# Side-chain swaps in a nanobody against a LAGLIDADG domain protein

The target was a homing endonuclease LAGLIDADG domain-containing protein from the TACK group of archaea, possibly a single domain of it.

Target sequence: MNRREAYRLICRMVEREYADIVQKTNFNEESARIYLTDGSFLEIWLYKHENLMEKYAFHWERRHINGKIFRHDNAPHAKWRRVKTFPKHFHNENESNVIESQIPDDPILATKHFLNFIRKFLKKRESHNNRRLTLPR

Starting nanobody, numbered sequentially along the chain: QVQLQESGGGLVQAGGSLRLSCAASGITFSRALLAWYRQTPGKQRERIAIIPKFGVITYVDSVKGRFTISRDDAKNTMYLQMNSLIPEDTAVYYCNLLKFGPRGDEDFWGRGTQVTVSS

A model of the two together, with the target as the first chain:
Amino acid sequence: MNRREAYRLICRMVEREYADIVQKTNFNEESARIYLTDGSFLEIWLYKHENLMEKYAFHWERRHINGKIFRHDNAPHAKWRRVKTFPKHFHNENESNVIESQIPDDPILATKHFLNFIRKFLKKRESHNNRRLTLPR
Amino acid sequence: QVQLQESGGGLVQAGGSLRLSCAASGITFSRALLAWYRQTPGKQRERIAIIPKFGVITYVDSVKGRFTISRDDAKNTMYLQMNSLIPEDTAVYYCNLLKFGPRGDEDFWGRGTQVTVSS
Repeated sequence: MNRREAYRLICRMVEREYADIVQKTNFNEESARIYLTDGSFLEIWLYKHENLMEKYAFHWERRHINGKIFRHDNAPHAKWRRVKTFPKHFHNENESNVIESQIPDDPILATKHFLNFIRKFLKKRESHNNRRLTLPR
Repeated sequence: QVQLQESGGGLVQAGGSLRLSCAASGITFSRALLAWYRQTPGKQRERIAIIPKFGVITYVDSVKGRFTISRDDAKNTMYLQMNSLIPEDTAVYYCNLLKFGPRGDEDFWGRGTQVTVSS
């Protein structure tokens, strides 16, 4: 499956199965983007590395909302080689806080896994903070 | 290679209005997050407005209701409409472009334009 087809399938699945948290999706040749109802977005890149390794990055952008990012990727950076799931790793809340990544390598399943995490995160935030749209910027 | 150029700054009386522009070359806005920052001497640069390609536009409280950020992706230009200006708005205003990529994100900055609000 080429990446444009993968992006199309991801966007279609997301709009069908995650309508409760998804406002809009689109994609181009480089990435798919999923705009979420809280004003954040998830960006998805699927690409190949020089050794024919399948590479990906899944980036949840919230800096304009609460200063945080969440990112799964499998780029084999030497500084993360001690992470148990290497080369797969998860940037949790910022670039430097790196832990194990538990997403599957299949792009459709990975997207579901991350959106389930996002859905849980957003429900947890609503329970603790009823004024999410009034956070300072 | 990549350049962001602000324009439209200057001297204005309190209560007046200015419209700032930021034109980009060597890069397209595309899906970037765009922002206006301002800085007064001796203080840290403050993000005052941010606009994604789609979705929520965010302002700091001190400018909310008075300033309006907008983007024209076809012209590769971002704007800041500043109304009801007060002397506390005196600052250098910077445009910022945050580009997202599979290897990380990248900030680009303009050189700034001075806004001076006299009483």

All structures and outcomes here came from computational predictions, and none was measured.

## F54L + G101Y

The first candidate changed the nanobody's Phe54 in CDR2, which lay against target Lys24 and Tyr35, and Gly101 in CDR3, whose backbone hydrogen-bonded to target Arg71. Predicted affinity stayed about level, so the starting design remained the current lead.

Leu54 kept the same partners, suggesting that an aromatic ring was dispensable there. Tyr101 only grazed target Trp45, and the backbone bonds from nanobody positions 101 and 102 to Arg71 disappeared. Nanobody Arg103 reached target Ala75, which may have offset some of that loss.

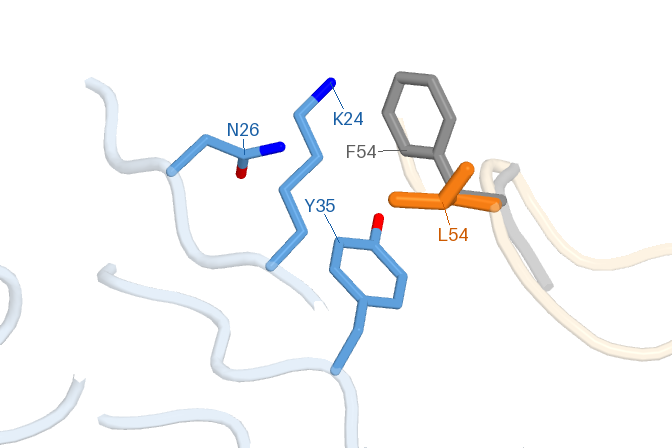
The F54L swap beside target Lys24, Asn26 and Tyr35, with the old side chain gray, the new one orange and target residues blue. Dashes in these pictures mark polar contacts in a single prediction; the text counts only contacts that most of the models share.

## G104Y

The nanobody's Gly104, in CDR3, made only glancing contact with target Arg71. Replacing it with tyrosine was predicted to impair binding, and the swap was dropped.

The ring found no lasting partner. Nanobody Arg103 gained contact with target His49, while nanobody Phe100 lost target His59. Glycine permits backbone angles that other residues resist, so tyrosine may have strained the loop while adding nothing to the interface.

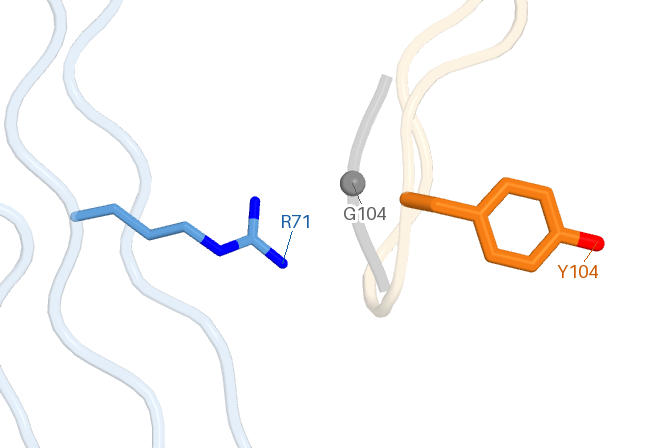
The G104Y swap with target Arg71.

## R103A

Nanobody Arg103, also in CDR3, brushed target Arg71 before being shortened to alanine. Binding was predicted to be essentially unchanged, and the current lead kept its arginine.

Ala103 made the same faint contact. The long, charged side chain apparently contributed little in this setting.

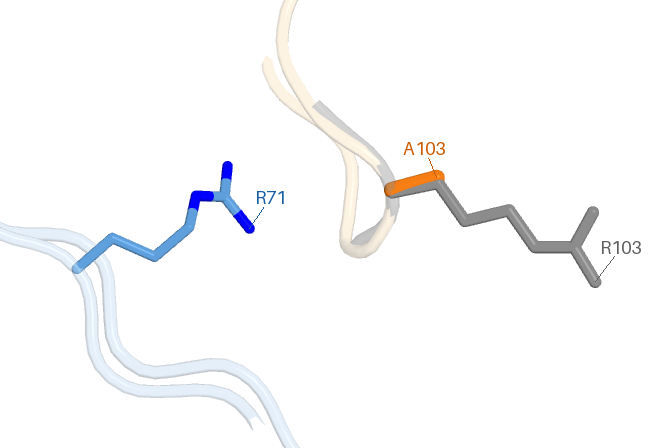
The R103A swap with target Arg71.

## T58L + G101N

This candidate replaced the nanobody's Thr58, a CDR2 residue just within reach of target His64, and Gly101, with its backbone bond to target Arg71. It was expected to be a much weaker binder than the current lead and was set aside.

The nanobody could not be placed reliably on the target, leaving no contacts to interpret. Either the loss of a polar group at 58 or the added side chain at 101 could have been responsible.

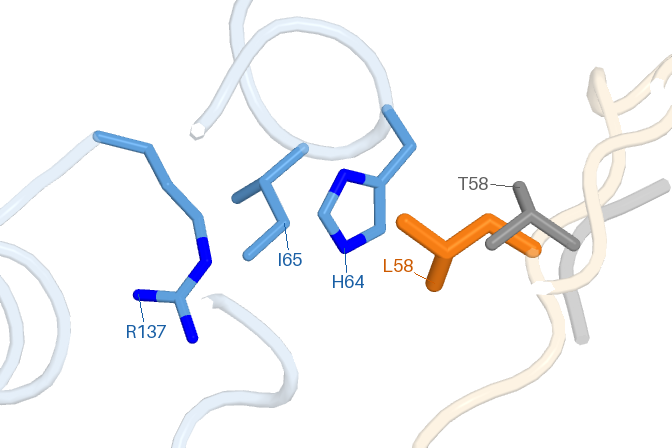
The T58L swap with target His64, Ile65 and Arg137.

## L33Y + R103K + G104R

In the nanobody, CDR1 residue Leu33 rested on target Phe41, while Arg103 and Gly104 skimmed target Arg71. With all three swapped, predicted affinity decreased sharply, and none of the swaps was kept.

Tyr33 spread across target Phe41, Glu61 and His64. Lys103 lightly touched target Tyr47, His49 and Arg71, and Arg104 had no consistent partner. As with G104Y, nanobody Phe100 lost target His59. Removing Gly104 may again have disturbed the loop, although these contacts did not explain so large a drop.

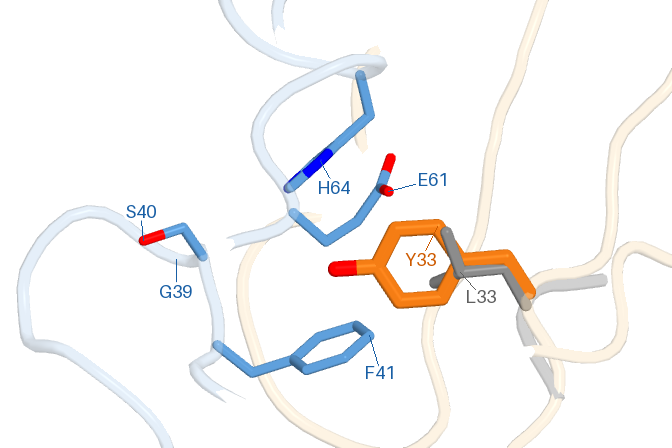
The L33Y swap with target Gly39, Ser40, Phe41, Glu61 and His64.

## I50S + P102L

The nanobody's Ile50, in CDR2, leaned on target His64. Its Pro102, in CDR3, sat against target Trp45 and Tyr47 and formed a backbone hydrogen bond to target Arg71. Swapping both gave a candidate expected to be a weaker binder, and the current lead stood.

The pose shifted. Ser50 left His64 and only grazed target Leu135, while Leu102 kept its aromatic neighbors. The backbone bonds from nanobody positions 101 and 102 to Arg71 were lost, as was the bond from nanobody Arg31 to the backbone of target Ser31. Serine was plausibly too small and polar to support His64, but the two swaps could not be separated.

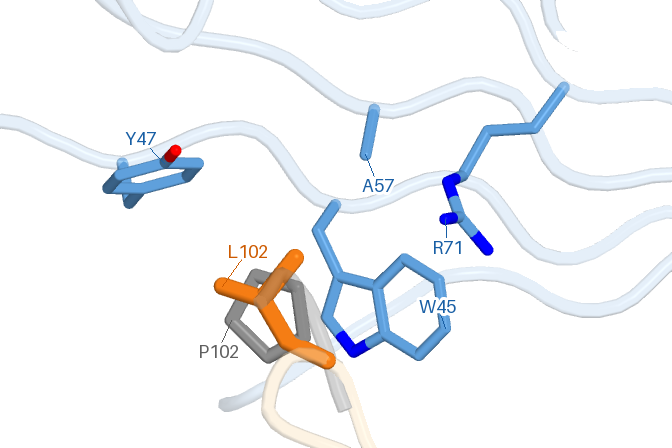
The P102L swap with target Trp45, Tyr47, Ala57 and Arg71.

## F100L

Nanobody Phe100, in CDR3, covered target Phe41, Trp45, His59 and Glu61, all on strands. Leucine in its place was predicted to improve binding, and this candidate became the current lead.

Leu100 gave up His59 but held the rest. Elsewhere, nanobody Pro52 met target His64, nanobody Thr58 hydrogen-bonded to the His64 backbone, and nanobody Arg103 reached target Tyr47. Nanobody Asp105 no longer sat near the like-charged target Glu61, though nanobody Arg31 lost its bond to the backbone of target Ser31. The smaller hydrophobic side chain probably let the nanobody settle more snugly, bringing CDR2 against His64.

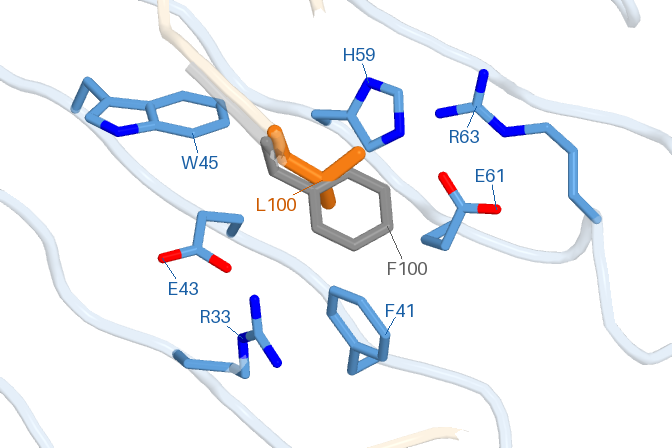
The F100L swap among target Phe41, Trp45, His59, Glu61 and Arg63.

## T58L + L100F + P102F

Three nanobody residues changed: Thr58, now bonded to the backbone of target His64; Leu100, against target Phe41, Trp45 and Glu61; and Pro102, against target Trp45 and Tyr47. The combination was predicted to impair binding severely and went no further.

Leu58 touched His64, but its side chain could not hydrogen-bond. Phe100 regained target His59, and Phe102 added target Lys55, Tyr56 and Ala57 along with a backbone bond to target Arg71. However, nanobody Pro52 left His64, nanobody Leu33 left Glu61, and nanobody Asp105 again approached Glu61. Much of the fit gained with F100L seemed to have been undone.

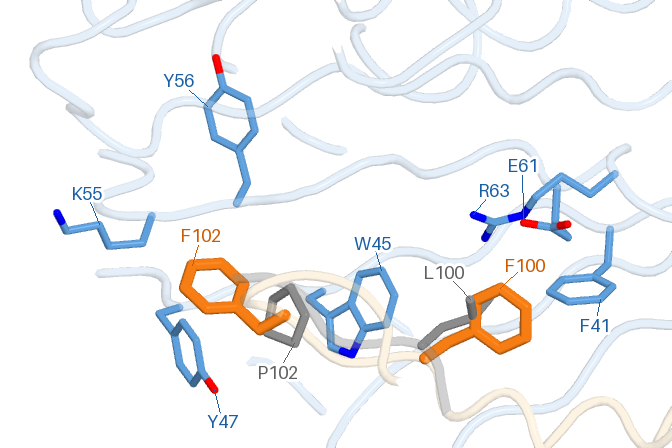
The L100F and P102F swaps with target Phe41, Trp45, Tyr47, Lys55, Tyr56 and Glu61.

## A32S + L100F + P102F

The same phenylalanine swaps, at the nanobody residues flanking target Trp45, were combined with a change at nanobody Ala32, a CDR1 residue with no stable target contact. Predicted affinity decreased, so the F100L design remained the current lead.

Ser32 likewise found no partner. The phenylalanines made the same contacts as in the previous candidate, and nanobody Arg103 lost target Tyr47. Broader aromatic coverage thus brought no net benefit. The milder decline with Thr58 intact hinted that its hydrogen bond mattered, although position 32 also differed.

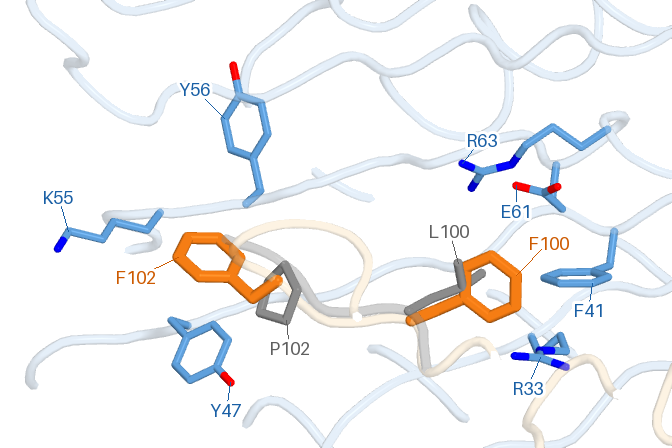
The L100F and P102F swaps with target Arg33, Phe41, Tyr47, Lys55, Tyr56 and Glu61.

## F54E + P102L + D105S

The nanobody's Phe54 lay against target Lys24 and Tyr35, its Pro102 against target Trp45 and Tyr47, and its CDR3 residue Asp105 formed a salt bridge with target Arg63. With these three replaced, the candidate was expected to be a stronger binder, and it took over as the current lead.

Glu54 formed a salt bridge with Lys24 while still contacting Tyr35. Leu102 lay against target Trp45, Lys55 and Tyr56, with a backbone bond to target Arg71. Ser105 traded the Arg63 bridge for a hydrogen bond to target Glu95, an acid that would tend to repel aspartate. Nanobody Leu100 also reached target His59. Better charge matching was a plausible explanation, though no single swap could be credited. P102L had earlier appeared in a candidate predicted to be weaker, so its surroundings probably mattered.

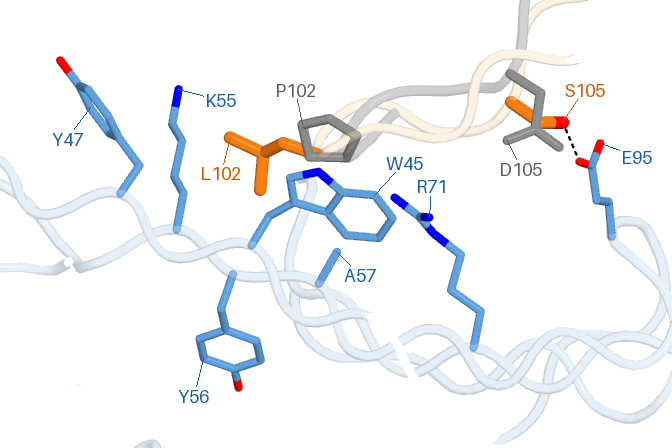
The P102L and D105S swaps with target Trp45, Tyr47, Lys55, Tyr56, Arg71 and Glu95.

## K53S + L98Q + L100Y

Nanobody Lys53, in CDR2, brushed target Arg33 and Tyr35. In CDR3, Leu98 rested on target Arg63, and Leu100 on target Phe41, Trp45, His59 and Glu61. Together, the swaps were predicted to impair binding and were discarded.

Ser53 hydrogen-bonded to target Arg33, and Gln98 stayed on Arg63. Tyr100 left Phe41 and Glu61, reaching target Ala57 and bonding to target Arg71. The pose moved, costing nanobody Gly101 its Arg71 bond and nanobody Arg31 its bonds to target Asn26 and the Ser31 backbone. The larger ring may have driven the shift, with new polar contacts displacing established ones.

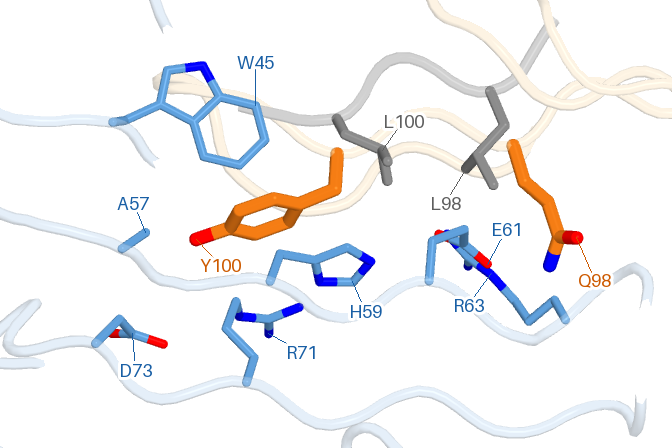
The L100Y and L98Q swaps with target Trp45, Ala57, His59, Glu61, Arg63 and Arg71.

## G101R + L102W + G104A

In the nanobody's CDR3, Gly101 and Leu102 bonded to target Arg71 through their backbones, and Gly104 grazed it. Leu102 also contacted target Trp45, Lys55 and Tyr56. Predicted affinity decreased steeply when all three were enlarged, leaving the current lead in place.

Trp102 spread over target Tyr47, Lys55 to Ala57 and Asn74 to Pro76, with new hydrogen bonds, but left Trp45. Arg101 and Ala104 made only faint contacts. The Arg71 backbone bonding passed to nanobody Arg103, and nanobody Ser105 switched from target Glu95 to Arg63. The loop had apparently rearranged, and the tryptophan's large footprint did not compensate.

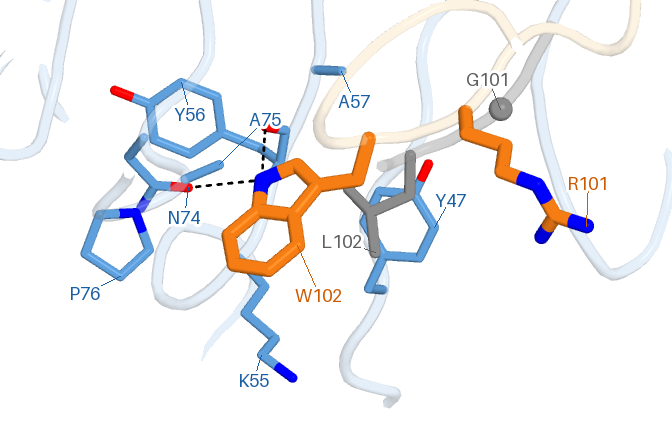
The L102W and G101R swaps with target Tyr47, Lys55, Tyr56, Ala57, Asn74, Ala75 and Pro76.

## L33Y + L100Y + S105I

Here nanobody Leu33 touched target Glu61 and His64, nanobody Leu100 filled the patch around target Phe41 and Trp45, and nanobody Ser105 bonded to target Glu95. The candidate replacing them was expected to be a far weaker binder and was not carried forward.

No trustworthy pose emerged. Two tyrosines may have crowded the area around Glu61, and isoleucine lacked the hydroxyl to bond with Glu95, but neither idea could be checked against contacts.

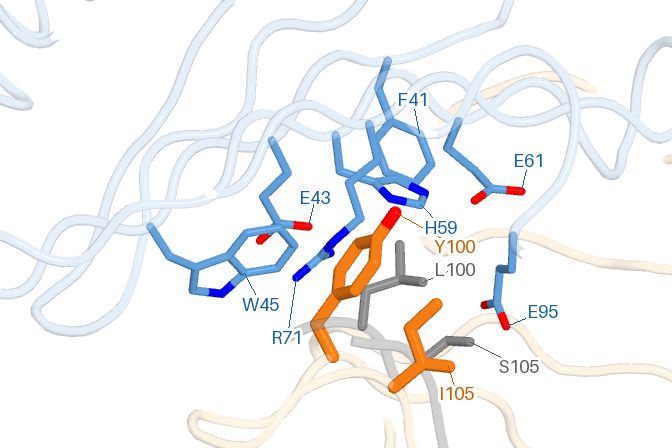
The L100Y and S105I swaps, laid onto the current lead's pose, with target Phe41, Trp45, His59, Glu61, Arg71 and Glu95.

## I50L + T58N

Both nanobody residues faced helical target His64, with Ile50 lying against it and Thr58 bonding to its backbone. Predicted affinity increased with the two swaps, making this candidate the current lead.

Leu50 contacted target Arg63 as well as His64. Asn58 preserved the backbone bond and also nestled against His64, while nanobody Arg47 lost a bond to the Arg63 backbone. Unlike I50S and T58L, these swaps kept each position's chemical character, and together they probably improved the fit to the helix.

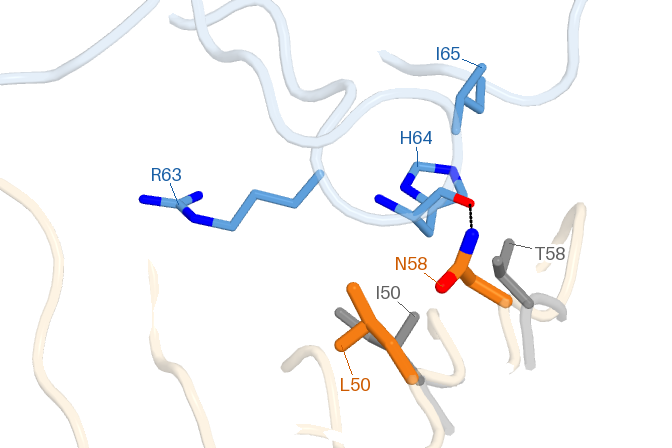
The T58N and I50L swaps with target Arg63, His64 and Ile65.

## V56N

Nanobody Val56, in CDR2, sat loosely beside target Asp38, Gly39 and His64. Asparagine there was predicted to impair binding, so valine stayed.

Asn56 only grazed Gly39 and His64. The contacts explained little, though a polar amide without a hydrogen-bond partner may have been unfavorable.

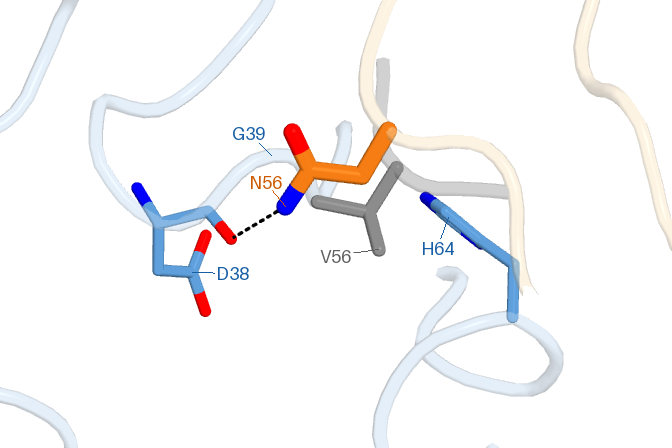
The V56N swap with target Asp38, Gly39 and His64.

## The final design

The best design carried I50L + F54E + T58N + F100L + P102L + D105S. It was expected to be a much stronger binder than the starting nanobody, and its interface was modelled with confidence.

Final sequence: QVQLQESGGGLVQAGGSLRLSCAASGITFSRALLAWYRQTPGKQRERIALIPKEGVINYVDSVKGRFTISRDDAKNTMYLQMNSLIPEDTAVYYCNLLKLGLRGSEDFWGRGTQVTVSS

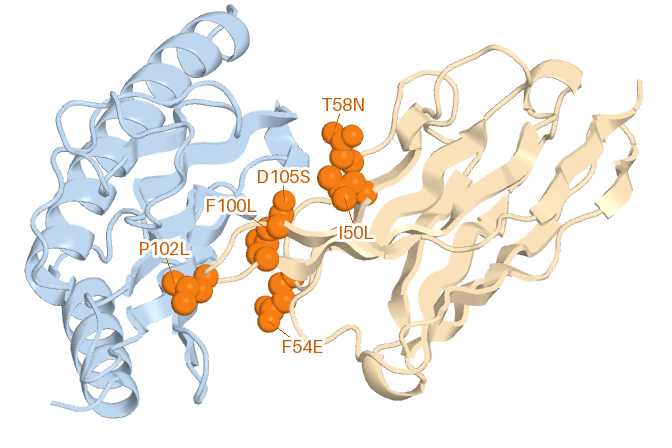
The whole final complex, with the target pale blue, the nanobody pale orange and side chains that differ from the start shown as orange spheres.

## What this target wants from a binder

The predictions favored moderate hydrophobic side chains on the target's strands. Nanobody Leu100 covered target Phe41, Trp45, His59 and Glu61, and was the only improvement traced to a single swap. Nanobody Leu102 covered target Trp45, Tyr47, Lys55 and Tyr56, while its backbone and that of Gly101 held target Arg71. At the target's Arg63 and His64, the favored arrangement was nanobody Leu50, supported by Pro52 and Leu98, with a small hydrogen-bonding residue such as asparagine at 58.

Around these patches, the predictions favored matched polar groups: nanobody Glu54 for target Lys24, and nanobody Ser105 for target Glu95. Nanobody Arg31 was never varied, but it bonded to target Asn26, Ser31 and Arg33 and formed a salt bridge with target Glu43, making it worth preserving.

The predictions argued against replacing nanobody Gly104 with tyrosine or Val56 with asparagine. On less direct evidence, mostly from combined swaps, they also disfavored aromatics at nanobody positions 33, 100 and 102, serine at 50 and leucine at 58, and offered no reason to replace Gly101. A larger footprint alone did not raise predicted affinity.